Biochemist: Which surface does this nanobody cover on the target, an HMA domain-containing protein from an unclassified Bacillus?

Target sequence: MKGREDVEQWKMIVSGLDSQESGEKILQALESVWGINKAEIDIKHREASFSYDSRMASRQDFEQAILDLGYEIESNDQQ

Starting nanobody: QVQLQESGGGLVQAGESLRLSCAASGGDLSDYLFGWFRQAPGKEREFVASIRVAYNSSYAMDFVKGRFTISRDNSKNTLYLQMNSLKPEDTAVYYCAARDIEAGTRDFPILEYWGQGTQVTVSS

Structure prediction before any mutation:
């Protein structure tokens, strides 16, 4: 069994993530991308975070799933 | 545990439509993330589209957006890939696959299940 070396994590601030409804939509979109492992939404901080198998998907696939819903991503991730 | 069988492939002309089916047995569709993949001769298998059945939420690659639609019929435990405006470059063996995300969470590896594939050939 292969280890978890290919599992990556990312988080992003999403404009418009301000309600249970928007949080559910964003969570569901992240969980529809093939490589998804786990996703979480923090409405208070407008954060979407997720882990994924980098052999199956790229970070851009998850970002695109959110953009396809019409939300904007504020790419102020930590340096 | 879940078994997947694709059907509906065949020979069609460019510009025509075709609907592929993926019949699932041995599991509830709502427990899985499903995907359609394709593999053309001499190329690596590539992802086409996926659906999380529990949420009725789907994602598709740019090269098929607007032409291919993934859907399901829960009463038949079957997924579909509707392929419109077919082009010769869509010629490939198409595979249905499932990931058991709900059962294989933090304590287990995520298991994948694959169908045997169905051939789609698009002639000009």
């Amino acid at each position: 069994m292969k280890g978890r070396e290919d599992v990556e994590q990312w988080k992003m601030i999403v404009s418009g993530l301000d309600s249970q409804e928007s949080g559910e939509k964003i969570l569901q979109a992240l969980e529809s991308v093939w490589g998804i492992n786990k996703a979480e939404i923090d409405i208070k901080h407008r954060e979407a975070s997720f882990s994924y198998d980098s052999r199956m998907a790229s970070r851009q696939d998850f970002e695109q799933a959110i953009l396809d819903l019409g939300y904007e991503i504020e790419s102020n991730d930590q340096q | 545990q879940v078994q997947l069988q694709e059907s509906g492939g065949g020979l069609v002309q460019a510009g025509e439509s075709l609907r592929l089916s993926c019949a699932a047995s041995g599991g509830d569709l709502s427990d899985y993330l499903f995907g359609w993949f394709r593999q053309a001769p001499g190329k690596e298998r590539e992802f086409v589209a996926s659906i999380r059945v529990a949420y009725n939420s789907s994602y598709a690659m740019d090269f098929v957006k607007g032409r291919f639609t993934i859907s399901r019929d829960n009463s038949k435990n079957t997924l579909y890939l509707q392929m419109n405006s077919l082009k010769p470059e869509d010629t490939a063996v198409y595979y249905c696959a499932a990931r058991d995300i709900e059962a294989g969470t933090r304590d287990f590896p995520i298991l994948e299940y694959w169908g045997q594939g169905t051939q789609v050939t698009v002639s000009s």

Structural biologist: It covers a helix bearing the target's Q28, E31 and S32, the following loop from V33 to I36, and another helix bearing D61, Q64, A65 and D68. Numbering is sequential along each chain, with no antibody scheme. All structures and effects here are computed predictions, untested by experiment.

Biochemist: What do the nanobody edits S57L and Y59D do?

Structural biologist: Predicted affinity decreases sharply. In the parent, the best design so far, CDR2's S57 hydrogen-bonds to the target's Q28 backbone, while framework Y59 lies against V33, D61, Q64 and A65. The mutant has no reliable pose. An aspartate near the target's D61 may be repelled.

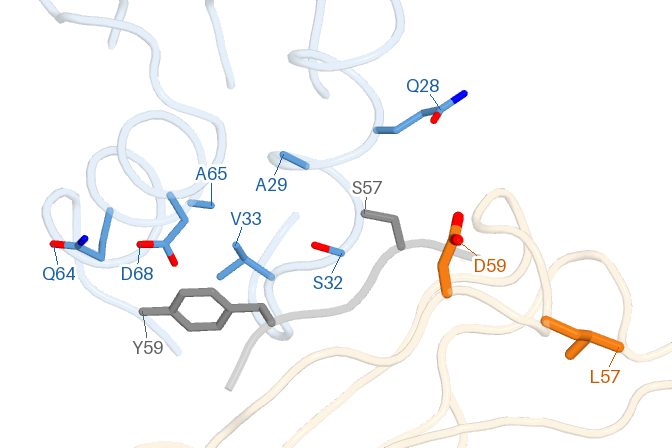
S57L and Y59D overlaid on the parent's pose near the target's Q28, V33 and A65, with old side chains gray, new ones orange and target residues blue. In every panel, a dashed line is a polar contact in that particular model; the discussion ignores those that don't recur across predictions.

Biochemist: And L33D with R99K?

Structural biologist: The pair is predicted to be very harmful. CDR1's L33 rests on the target's S32 and W34, and CDR3's R99 hydrogen-bonds to the backbone of W34 and I36. No convincing complex emerges, perhaps because aspartate puts charge against the tryptophan ring.

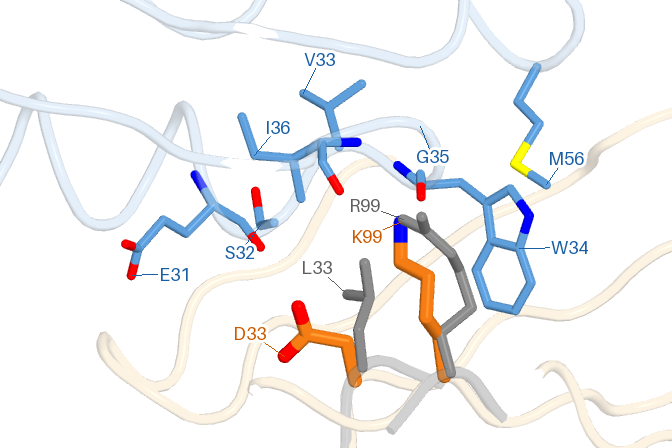
L33D and R99K overlaid on the parent's pose, near the target's S32, W34 and I36.

Biochemist: What about L33K and F108M?

Structural biologist: By the model, this mutant is far less likely to bind, and its position is unresolved. CDR3's F108 has no lasting contact in the parent, so I suspect the exchange of leucine for a charged residue beside the target's W34.

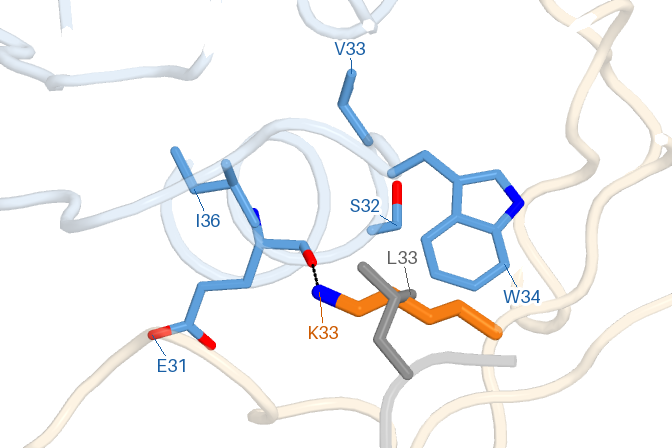
L33K beside the target's S32 and W34.

Biochemist: How do S57A and S58T fare?

Structural biologist: Predicted affinity increases, making this the new parent. A57 gives up the hydrogen bond but still touches the target's Q28, so that bond seems dispensable. T58 only grazes S32, as serine did, and the nanobody's R99 gains contact with the target's G35. Neither edit can be credited alone.

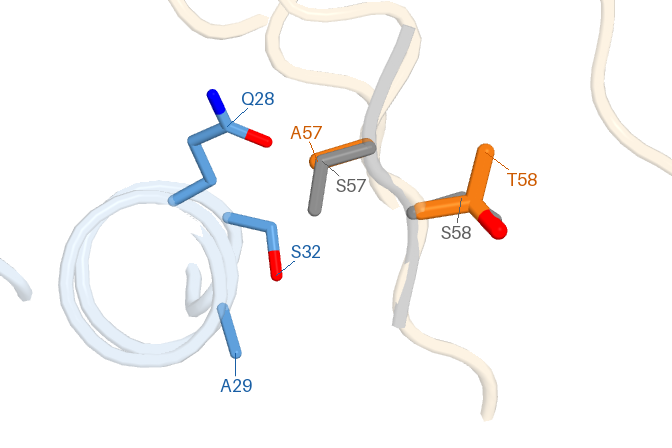
S57A and S58T near the target's Q28 and S32.

Biochemist: What happens with A57V and Y59L?

Structural biologist: They are predicted to be deleterious. V57 scarcely reaches the target's Q28. L59 keeps V33 but loses S32, D61 and A65, suggesting that leucine cannot span the surface a ring covers.

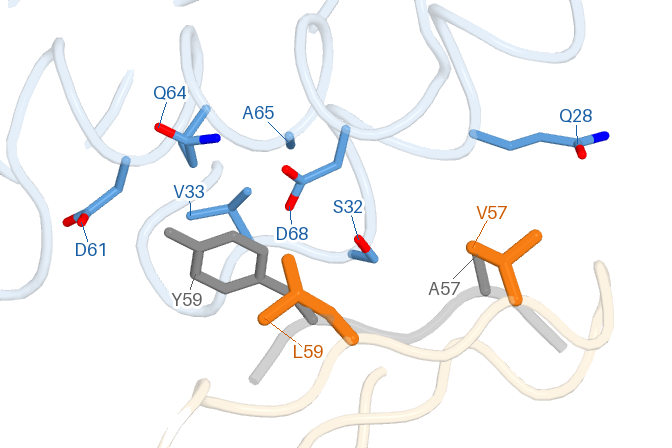
A57V and Y59L near the target's Q28, V33, D61 and A65.

Biochemist: And Y55T with R99L?

Structural biologist: That is predicted to be neutral, and the parent stays. CDR2's T55 still touches the target's Q28 but loses tyrosine's hydrogen bond to E31. L99 sheds arginine's hydrogen bonds yet still packs against the target's W34, G35 and M56, so packing may be what matters there.

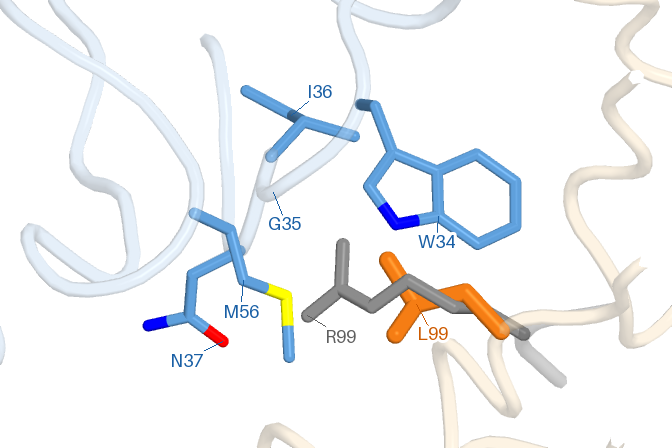
R99L beside the target's W34, G35 and M56.

Biochemist: What of Y59K and E112W?

Structural biologist: Predicted affinity decreases greatly, with no dependable pose. Lysine might seem suited to the target's acidic D61, but it lacks Y59's flat face for V33 and A65. Tryptophan also adds bulk where CDR3's E112 meets the target's M56.

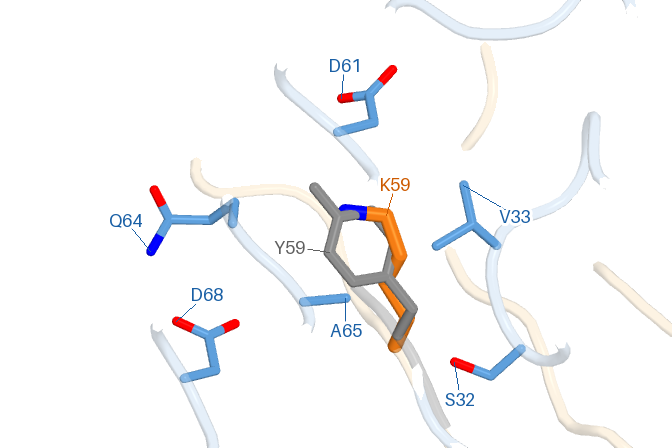
Y59K overlaid on the parent's pose, near the target's V33, D61 and A65.

Biochemist: How about F34W and Y59W?

Structural biologist: These are predicted to be strongly deleterious, and the model cannot place the nanobody with confidence. Its F34, in CDR1, only brushes the target's W34, whereas Y59 fits against V33 and the D61 helix. Either larger ring could be too bulky.

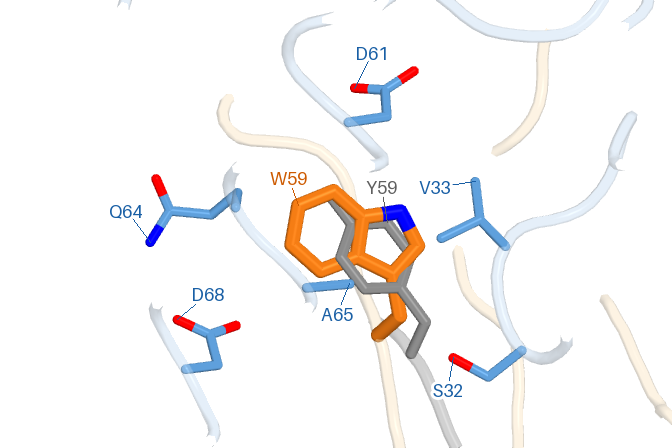
Y59W near the target's V33, D61 and A65.

Biochemist: What do I101V and T105D do in CDR3?

Structural biologist: They are predicted to be helpful and are carried forward. I101 skims the target's E31 and I36, while neither new residue makes steady contact. CDR2's R52 gains packing and a backbone hydrogen bond with E31, and the nanobody's I110 leaves N37. Any benefit is probably indirect.

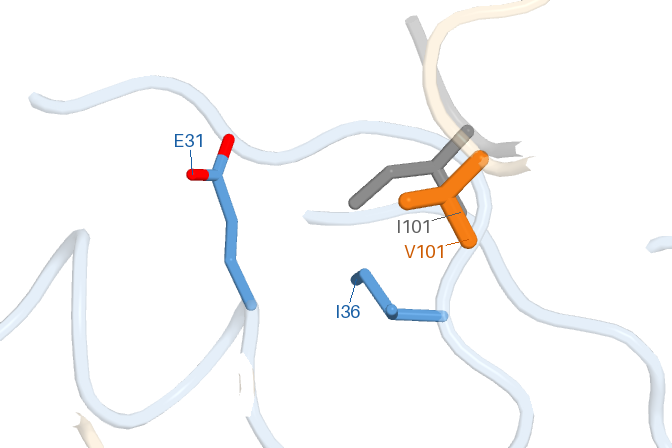
I101V near the target's E31 and I36.

Biochemist: And T58G with R99I?

Structural biologist: The mutant is less likely to bind, by the model. I99 keeps the target's W34 and M56 but loses G35 and the hydrogen bonds. G58 leaves S32, and the neighboring A57 and Y59 lose Q28 and V33. Glycine may loosen CDR2, or isoleucine may fit less well than leucine.

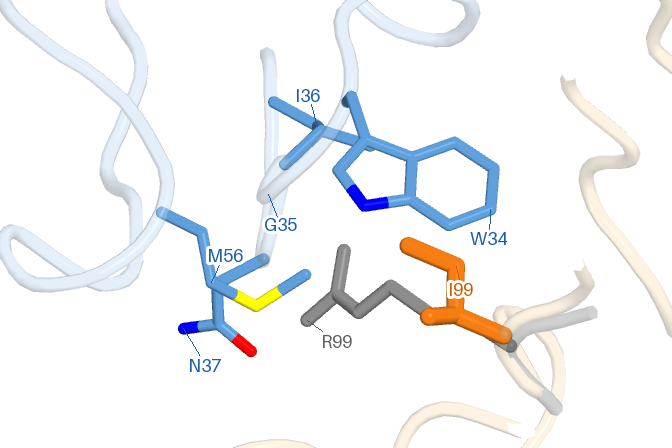
R99I beside the target's W34, G35 and M56.

Biochemist: What comes of G35W and E112M?

Structural biologist: A large decrease in predicted affinity, without a credible pose. The nanobody's G35 lies just within reach of the target's W34, so a big side chain could take that ring's space. The edit to E112, beside the target's M56, may also contribute.

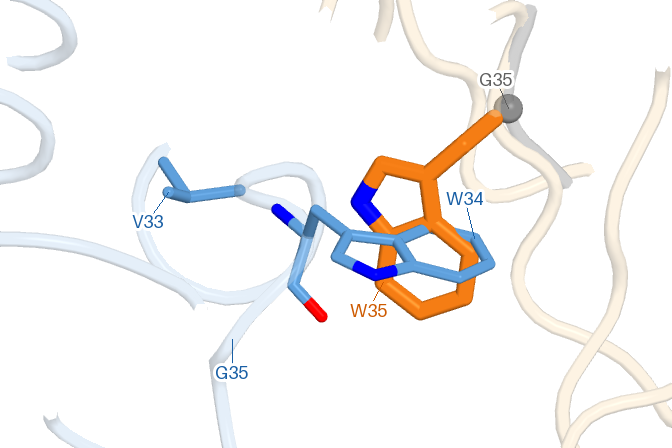
G35W overlaid on the parent's pose, near the target's V33 and W34.

Biochemist: And G35Y with S50I?

Structural biologist: The combination is predicted to be severely harmful, leaving the pose uncertain. Tyrosine may crowd the target's W34, and isoleucine cannot make the side-chain hydrogen bond from CDR2's S50 to the target's S32 backbone.

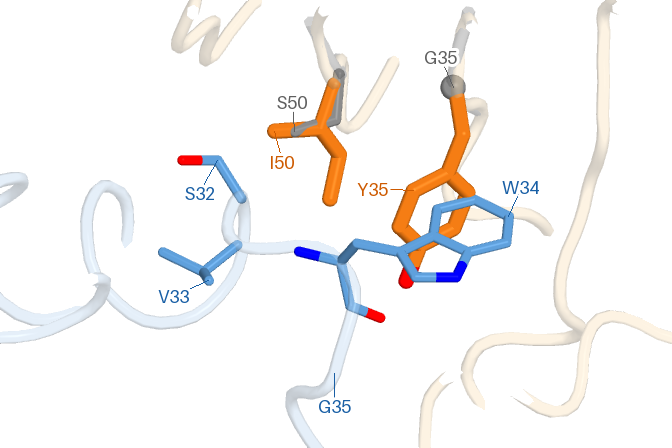
G35Y and S50I overlaid on the parent's pose, near the target's S32 and W34.

Biochemist: What about Y59F and R106A?

Structural biologist: They are predicted to be harmless, with no gain, so the parent stands. F59 loses the hydrogen bond to the target's D61 but still covers V33, D61, Q64 and A65, suggesting that the ring matters more than the hydroxyl. Neither R106 nor A106 holds a steady contact.

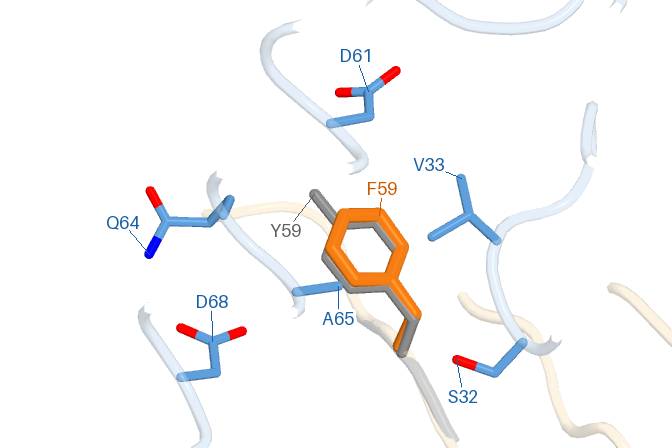
Y59F against the target's V33, D61, Q64 and A65.

Biochemist: How do L33A and A97M fare?

Structural biologist: The model makes binding much less likely and finds no trustworthy pose. L33 and CDR3's A97 both touch the target's W34. Shrinking one may leave a gap, while enlarging the other may crowd the ring.

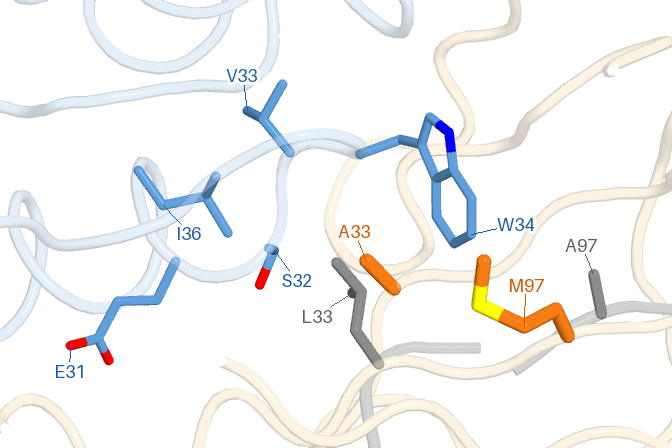
L33A and A97M around the target's S32 and W34.

Biochemist: And F34V with E112V?

Structural biologist: This pair is predicted to be beneficial and joins the parent. The nanobody's V34 remains marginal to the interface. Where E112 touched the target's M56, V112 packs against W34, plausibly giving that ring a better nonpolar neighbor, though the edits are not separated.

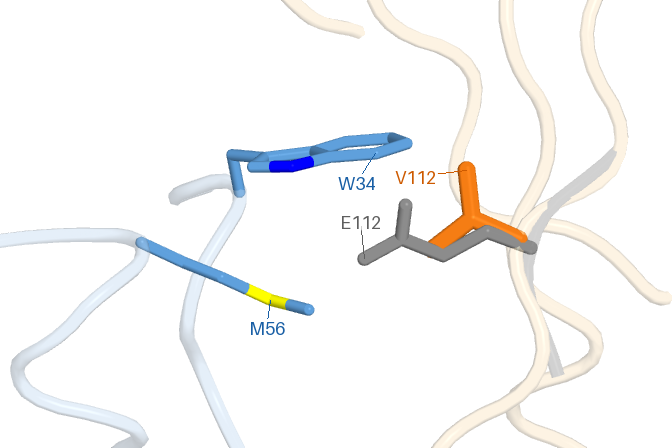
E112V near the target's W34 and M56.

Biochemist: What do A97W and F108Y do?

Structural biologist: Predicted affinity decreases steeply, and no clear pose forms. In this parent F108 rests on the target's G3 and R4. Tyrosine adds only a hydroxyl, so the likelier cause is tryptophan replacing the small A97 against the target's W34.

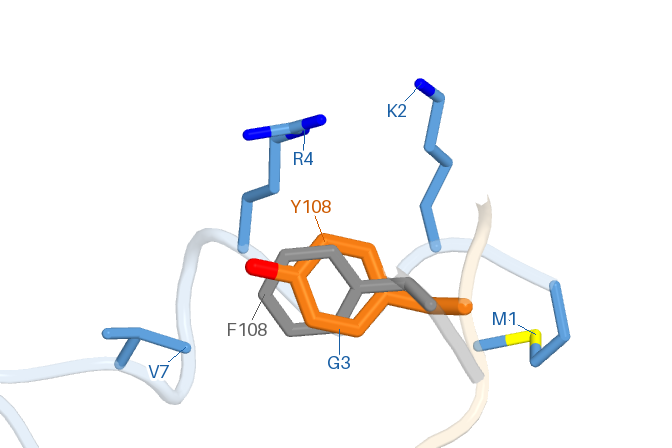
F108Y near the target's G3 and R4.

Biochemist: What about Y59N and F108E?

Structural biologist: They are predicted to be highly deleterious. N59 touches only the target's S32, abandoning V33, D61, Q64 and A65. E108 loses G3 and R4, despite a charge that could complement arginine. Both patches seem to suit an aromatic face better.

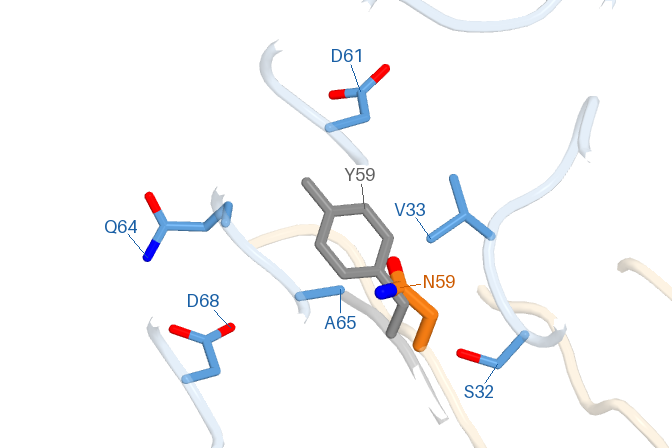
Y59N near the target's S32, V33 and D61.

Biochemist: And R52N with A97M?

Structural biologist: By the model, binding is far less likely. N52 keeps the hydrogen bond to the target's E31 backbone but loses the salt bridge and packing with E31. M97 still touches W34, yet it appears in another poor mutant, so the lost charge need not be the whole cause.

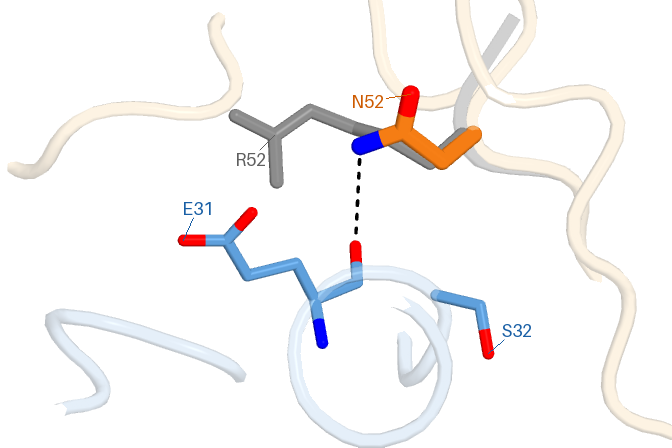
R52N beside the target's E31 and S32.

Biochemist: Which design is best overall?

Structural biologist: The one carrying F34V, S57A, S58T, I101V, T105D and E112V. Its predicted affinity is far above the start's, and its modelled interface is confident.

Final nanobody: QVQLQESGGGLVQAGESLRLSCAASGGDLSDYLVGWFRQAPGKEREFVASIRVAYNATYAMDFVKGRFTISRDNSKNTLYLQMNSLKPEDTAVYYCAARDVEAGDRDFPILVYWGQGTQVTVSS

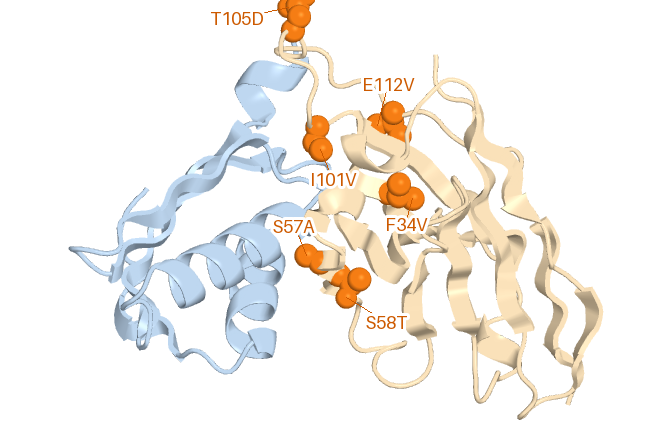
The final complex, with the target pale blue, the nanobody pale orange and side chains that differ from the start as orange spheres.

Biochemist: So what does this target want from a binder?

Structural biologist: The predictions favor a nonpolar pocket for the target's W34, formed by the nanobody's L33, F37, F47, A97, R99 and V112. Positions 35 and 97 seem best kept small, and 99 tolerates leucine. They also favor tyrosine or phenylalanine at 59 against the target's V33 and D61 helix, and alanine at 57 beside Q28. The best design retains S50 bonded to the target's S32 backbone, R52 paired with E31, K65 with D68, and F108 on G3 and R4. Since the edits come in pairs, single-position lessons are inferences, but the predictions argue against charge at 33, bulk that crowds the target's W34, and losing the six-membered ring at 59 or enlarging it to tryptophan.